# Designing a minibinder for a Bacillus spore photoproduct lyase family protein

Target sequence: GKTRFRFSVNADYVIKNFEPGTSPLANRIEAAGKIARAGYPLGFIVAPIYLHEGWQDGYYHMFERLDAELPLDVRDDITFEFIQHRFTKPA

Starting binder: QDPFADVTDGTLSSAVQRDADGNELLRLTVLRYRDAAGRTRRRRRLDLSERAKREGDLRYRVPWNPPVRARQ

In silico complex, binder last:
């Protein structure tokens, strides 16, 4: 079987405020879509979940962007991994 | 507030992660519905229990589209 490609994603607030210098969410989704169209299964990783003000809505919008922008034919074979660290900040 | 409030005829499915005692830690809920053009659409909500919000070293792997429980 083919190797699953995993892409780190997070809410827009988290990427902007805690991951400076990294690719914006839209670019990560575009890259994932290209890999999926090449026939590789996808996985996404949220590491860590950030409980910022409005976090639940932030993740709702992240899912909306993923659902709107990923190719329809690959969405049924996607896994998500959520990682929570007590009292930690992203690297 | 409730991202599902405006859909009345959809189907819900969830992937749930529990601790060893069966208590819910994380839930990914997917609402499947048909839009006006007949296309299948999905909305998702992530929920964490209070314990999950406090605990470290937690890792959950869930399917993007959890299966609907068809048989009871």
């Amino acid at each position: 079987g083919k190797t699953r490609f995993r892409f780190s994603v997070n809410a827009d607030y988290v990427i902007k405020n805690f991951e400076p210098g990294t690719s914006p969410l839209a670019n990560r989704i575009e890259a994932a879509g290209k890999i999926a169209r090449a026939g590789y299964p996808l996985g996404f990783i949220v590491a860590p979940i950030y409980l910022h003000e409005g976090w639940q809505d932030g993740y709702y919008h992240m899912f909306e962007r993923l659902d709107a922008e990923l190719p329809l034919d690959v969405r049924d074979d996607i896994t998500f991994e959520f990682i929570q660290h007590r009292f930690t900040k992203p690297a | 507030q409730d991202p599902f409030a405006d859909v009345t005829d959809g189907t819900l499915s969830s992937a749930v992660q529990r601790d060893a005692d069966g208590n819910e830690l994380l839930r990914l809920t997917v609402l499947r519905y048909r839009d006006a053009a007949g296309r299948t659409r999905r909305r998702r909500r992530l929920d964490l229990s209070e314990r999950a919000k406090r605990e470290g070293d937690l890792r959950y792997r869930v399917p993007w589209n959890p299966p609907v429980r068809a048989r009871q």

All structures and binding outcomes here are computed predictions, not measurements.

## 1. p.Leu26Glu and p.Asp47Val

How do these changes in binder strands 2 and 3 compare with the template, the best design so far?

Result: The mutant scores far below it, with no reliable pose. Leu26 touched target Phe82, and Asp47 hydrogen-bonded to target Gln56. Charge beside an aromatic ring or the loss of that bond could be responsible.

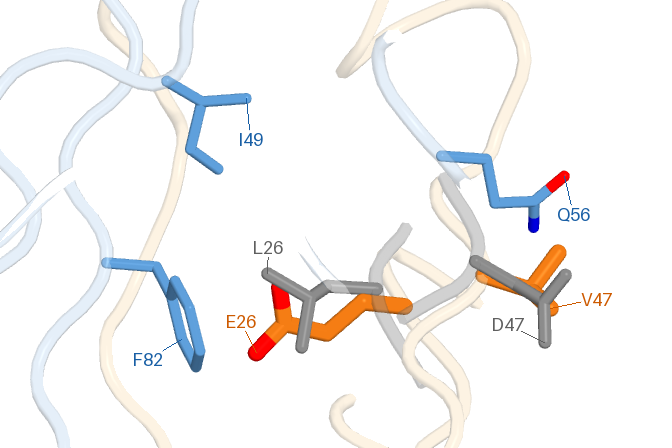
p.Leu26Glu and p.Asp47Val overlaid on the template pose, with old side chains gray, new ones orange, and target Ile49, Gln56 and Phe82 blue. Throughout, dashed lines are the polar contacts of just the one model drawn; the text counts only contacts that most of the models share.

## 2. p.Leu28Gly and p.Tyr60Pro

What do glycine in strand 2 and proline in strand 4 do?

Result: The predicted effect is strongly negative, leaving the pose uncertain. Glycine removes the side chain that met target Phe63. Proline lacks an amide hydrogen and probably disrupts the backbone pairing Tyr60 had with target Phe82.

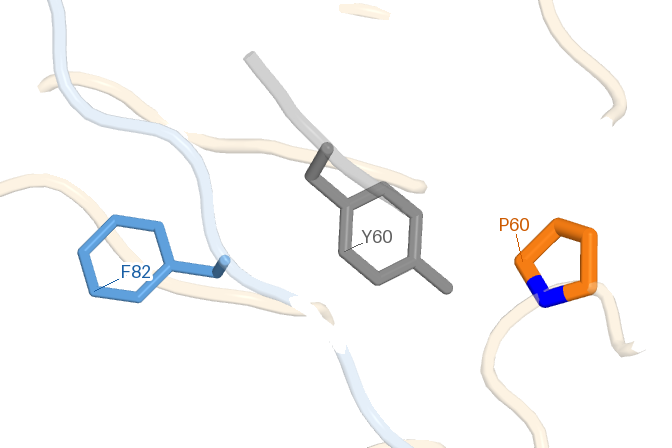
p.Tyr60Pro overlaid on the template pose, beside target Phe82.

## 3. p.Leu28Tyr and p.Gly56Asp

What about tyrosine in strand 2 and aspartate in the loop before strand 4?

Result: This mutant is predicted to bind better and becomes the template. Tyr28 keeps leucine's contact with target Phe63. Where Gly56 only grazed the target, Asp56 forms a salt bridge with Arg86 and hydrogen-bonds to its backbone. That pairing plausibly helps, though neither change is tested alone.

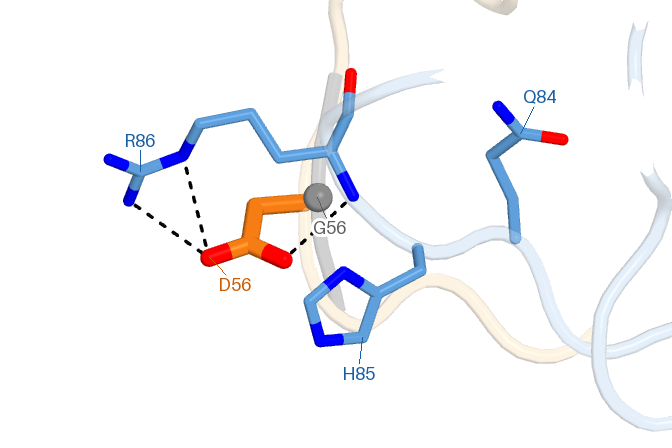
p.Gly56Asp near target Gln84, His85 and Arg86.

## 4. p.Leu48Met, p.Asp57Glu and p.Pro63Leu

How do these changes in strands 3 and 4 fare?

Result: They come out far behind in the prediction, without a dependable pose. Leu48 nestled against target Ile49 and Trp55, Asp57 paired backbones with target Gln84, and Pro63 brushed target Ile78. The contacts do not single out a cause.

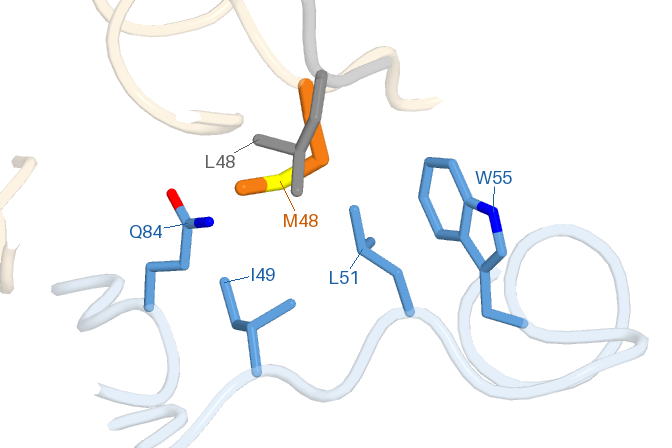
p.Leu48Met near target Ile49, Leu51, Trp55 and Gln84.

## 5. p.Ala52Glu and p.Trp64Leu

What follows from glutamate in the helix and leucine in the loop after strand 4?

Result: Predicted binding is much worse, and placement is unreliable. Ala52 hardly reached target Gln84, but Trp64 lay against target Phe63, Leu66, Ile78 and Phe80. Leucine may be too small for that hydrophobic patch.

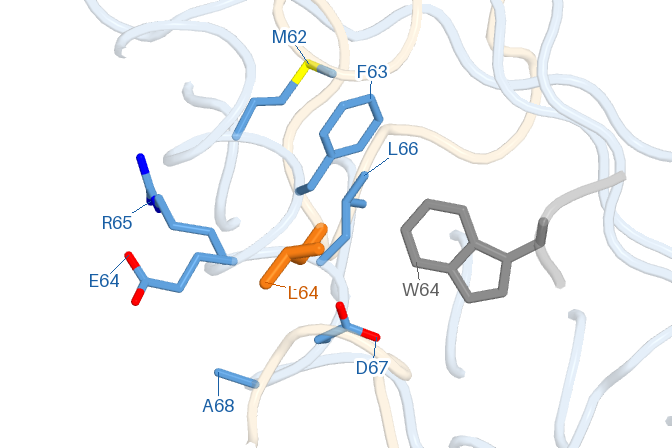
p.Trp64Leu overlaid on the template pose, near target Phe63, Leu66 and Asp67.

## 6. p.Lys53Arg and p.Arg59Tyr

Does arginine in the helix, with tyrosine in strand 4, make a difference?

Result: The mutant scores level with the template, which stays. Arg53 touches target Leu51 as lysine did. Tyr59 replaces the salt bridge to target Glu81 with a hydrogen bond and still meets target Ile83, suggesting that the charge is dispensable.

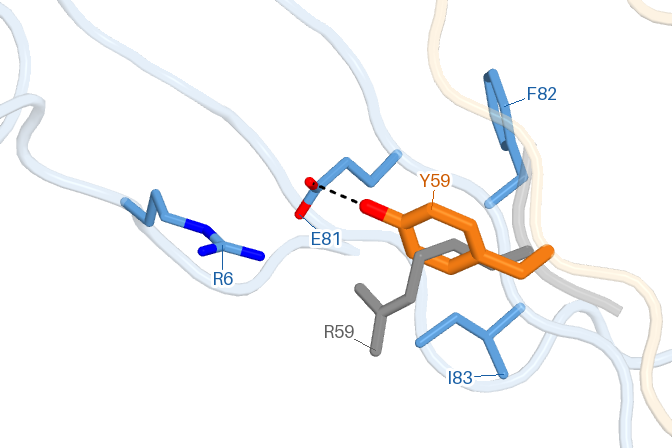
p.Arg59Tyr near target Glu81, Phe82 and Ile83.

## 7. p.Asp47Asn and p.Leu48Gln

How do neighboring amides in strand 3 perform?

Result: They score far below the template, with no trustworthy pose. Asparagine could in principle keep Asp47's hydrogen bond to target Gln56. The likelier problem is polar glutamine where Leu48 met hydrophobic target Ile49 and Trp55.

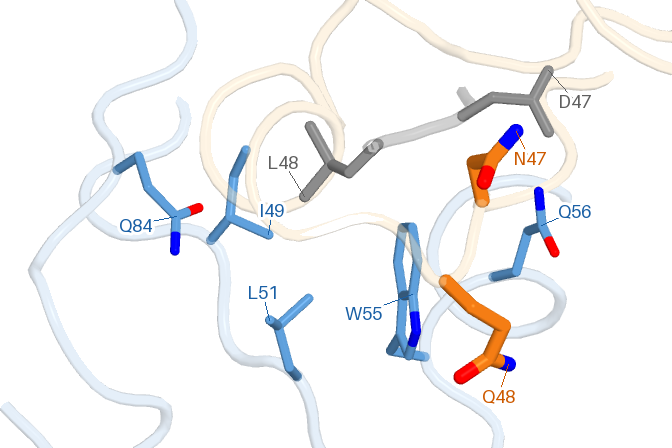
p.Asp47Asn and p.Leu48Gln overlaid on the template pose, near target Ile49, Trp55 and Gln56.

## 8. p.Thr40Val and p.Arg61His

What do valine in strand 3 and histidine in strand 4 bring?

Result: The prediction is essentially unchanged, so the template stays. Thr40 skimmed target Asp73, and valine makes no lasting contact. His61 still touches target Glu81 and removes a like charge near target Arg6, without evident benefit.

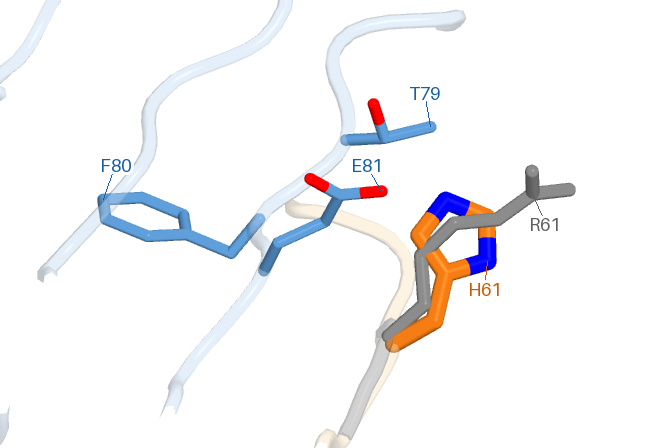
p.Arg61His near target Thr79, Phe80 and Glu81.

## 9. p.Leu58Trp and p.Tyr60Glu

What happens with tryptophan and glutamate in strand 4?

Result: The predicted effect is neutral, and neither is kept. Both positions retain their backbone pairing. Trp58 adds packing against target Ile49, Phe82 and Gln84, while Glu60 gives up tyrosine's packing against Phe82. Gain and loss may cancel.

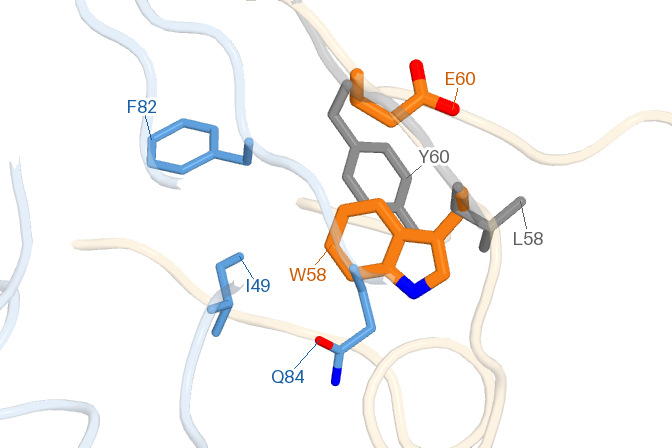
p.Leu58Trp and p.Tyr60Glu near target Ile49, Phe82 and Gln84.

## 10. p.Arg42Lys and p.Arg59Phe

How does replacing these arginines in strands 3 and 4 turn out?

Result: The mutant is predicted to bind about as well, and the template stands. Lys42 loses arginine's salt bridge and hydrogen bond to target Asp73. Phe59 rests against target Glu81 and Ile83 without a salt bridge. Neither charge pair appears essential.

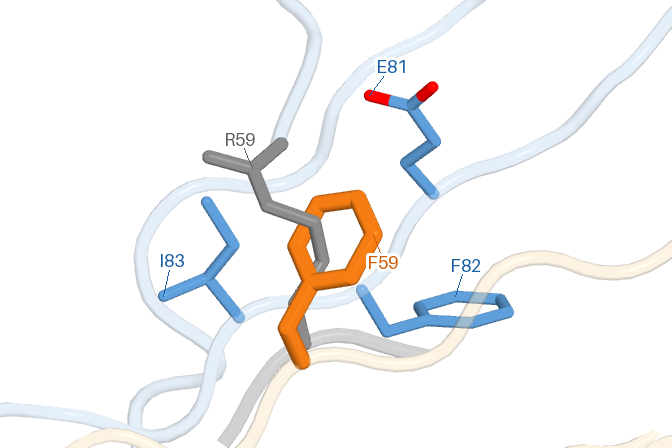
p.Arg59Phe near target Glu81, Phe82 and Ile83.

## 11. p.Arg43Trp, p.Arg45Glu and p.Leu46Phe

How does strand 3 respond to these changes?

Result: The mutant falls far behind in the prediction, and its pose is unresolved. Arg43 leaned on target Tyr60, and Arg45 grazed target Gln56 and Phe63. Leu46 touched target Phe82 and hydrogen-bonded through its backbone to Gln56. Added bulk or reversed charge might dislodge the strand.

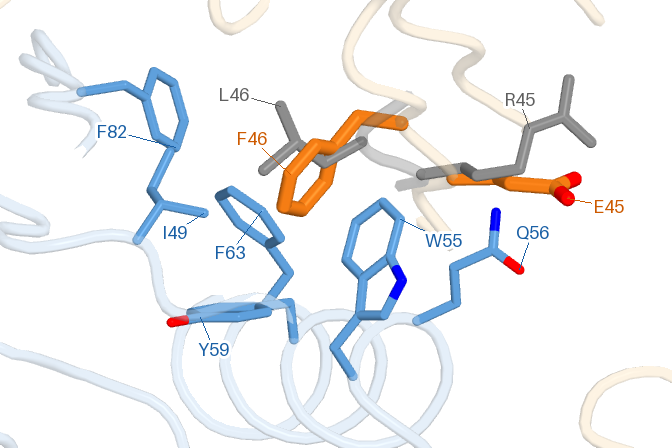
p.Arg45Glu and p.Leu46Phe near target Trp55, Gln56, Phe63 and Phe82.

## 12. p.Tyr60Val and p.Trp64Lys

What about valine in strand 4 and lysine in the following loop?

Result: The predicted effect is negative. Val60 keeps backbone pairing with target Phe82 but loses the packing. Lys64 trades tryptophan's hydrophobic contacts and backbone pairing with target Ile78 for a salt bridge to target Asp77, near the like charge of target Arg4. Since mutant 9 tolerates lost packing at position 60, losing Trp64 probably matters more.

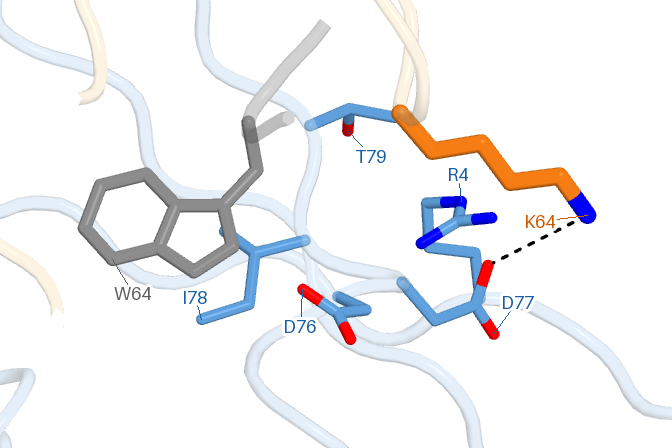
p.Trp64Lys near target Arg4, Asp77 and Ile78, with the template overlaid on the new pose.

## 13. p.Pro3Val, p.Asp57Gln and p.Tyr60Phe

How does a change in the N-terminal loop combine with these in strand 4?

Result: The mutant scores above the template and replaces it. Val3 keeps proline's contact with target Tyr60. Gln57 touches target His85 instead of pairing backbones with Gln84. Binder Phe60 preserves both pairing and packing with target Phe82, where a ring without a hydroxyl may fit better. No single change can take the credit.

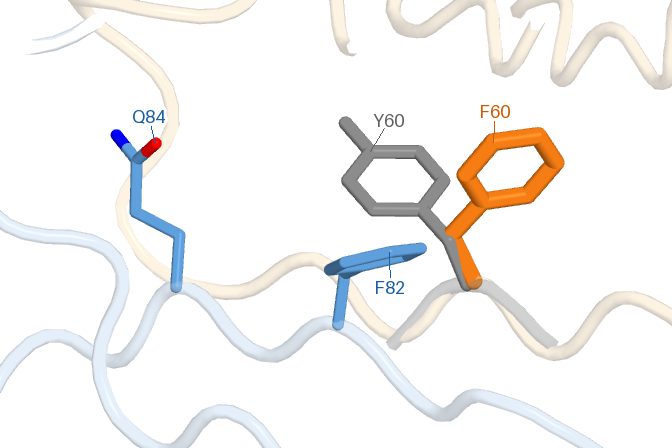
p.Tyr60Phe near target Phe82 and Gln84.

## 14. p.Leu46Phe and p.Asn65Ile

What do phenylalanine in strand 3 and isoleucine in the loop after strand 4 do?

Result: This mutant is predicted to bind far worse. Phe46 adds target Trp55 and Tyr59 to leucine's contacts, yet binder positions 46 and 47 both lose their hydrogen bonds to target Gln56. Ile65 only skims target Asp76, where asparagine had no stable contact. Together with mutant 11, this suggests that the ring displaces strand 3.

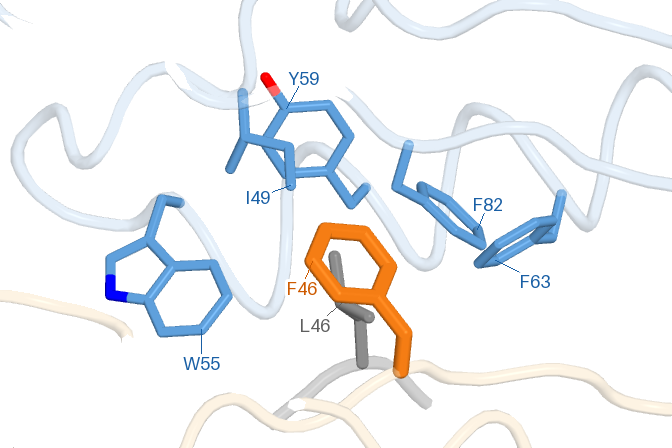
p.Leu46Phe among target Ile49, Trp55, Tyr59, Phe63 and Phe82.

## 15. p.Leu58Trp and p.Arg61Gln

How do tryptophan and glutamine fare together in strand 4?

Result: They come out ahead in the prediction, giving a new template. Trp58 keeps backbone pairing with target Gln84 and adds packing against it and target Ile49, Phe82 and Ile83. Gln61 drops both the salt bridge to target Glu81 and the like charge near target Arg6. Unlike in mutant 9, position 60 remains aromatic, which may let tryptophan's packing pay off, though glutamine could also contribute.

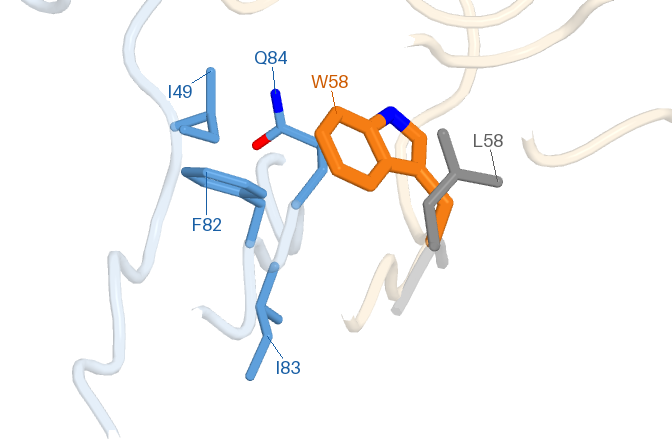
p.Leu58Trp near target Ile49, Phe82, Ile83 and Gln84.

## 16. p.Gln1Glu and p.Arg44Phe

What follows from glutamate at the N-terminus and phenylalanine in strand 3?

Result: The mutant scores below the template, which is retained. Position 1 only brushes target Asp57 with either residue. Phe44 still touches target Phe63 and Asp67 but lacks arginine's salt bridge to Asp67. That loss may explain the drop, although binder Arg42 now pairs with Asp67.

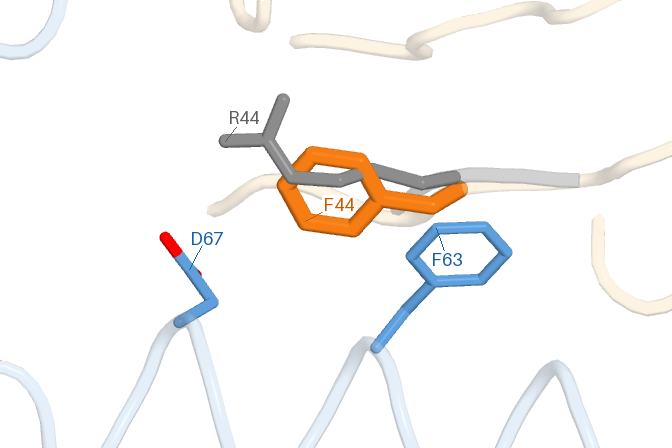
p.Arg44Phe beside target Phe63 and Asp67.

## What the predictions favor

The best design is mutant 15, carrying p.Pro3Val, p.Leu28Tyr, p.Gly56Asp, p.Asp57Gln, p.Leu58Trp, p.Tyr60Phe and p.Arg61Gln. It is predicted to bind far better than the starting binder, with a confidently modelled interface.

Final binder: QDVFADVTDGTLSSAVQRDADGNELLRYTVLRYRDAAGRTRRRRRLDLSERAKREDQWRFQVPWNPPVRARQ

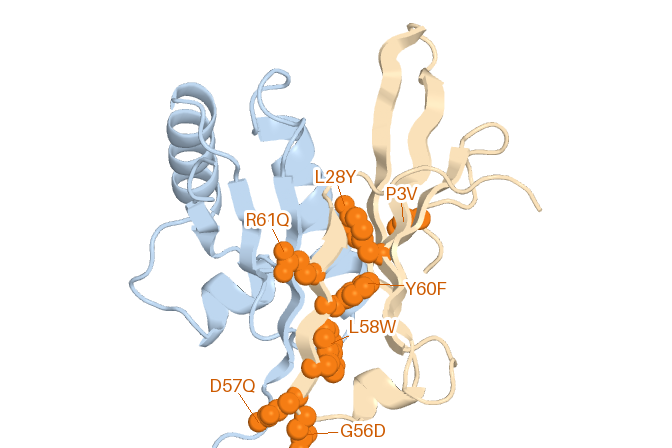
The final complex, with the target pale blue, the binder pale orange and side chains that differ from the start as orange spheres.

The predictions favor a binder strand whose positions 58, 60 and 62 pair backbones with target Gln84, Phe82 and Phe80. Aromatic binder residues cover the adjoining hydrophobic surface: Trp58 by target Ile49, Phe60 by Phe82, Tyr28 by Phe63, and Trp64 among Phe44, Leu66, Leu70, Ile78 and Phe80.

Binder strand 3 appears to need leucines at 46 and 48, with positions 46 and 47 hydrogen-bonding to target Gln56. The favored charge pairs are binder Asp56 with target Arg86 and binder Arg44 with target Asp67, while binder positions 42, 59 and 61 tolerate substitution.

Although every mutant combines changes, the predictions argue against proline in the pairing strand, leucine or lysine in place of Trp64, phenylalanine at 44 or 46, and a polar side chain at 48.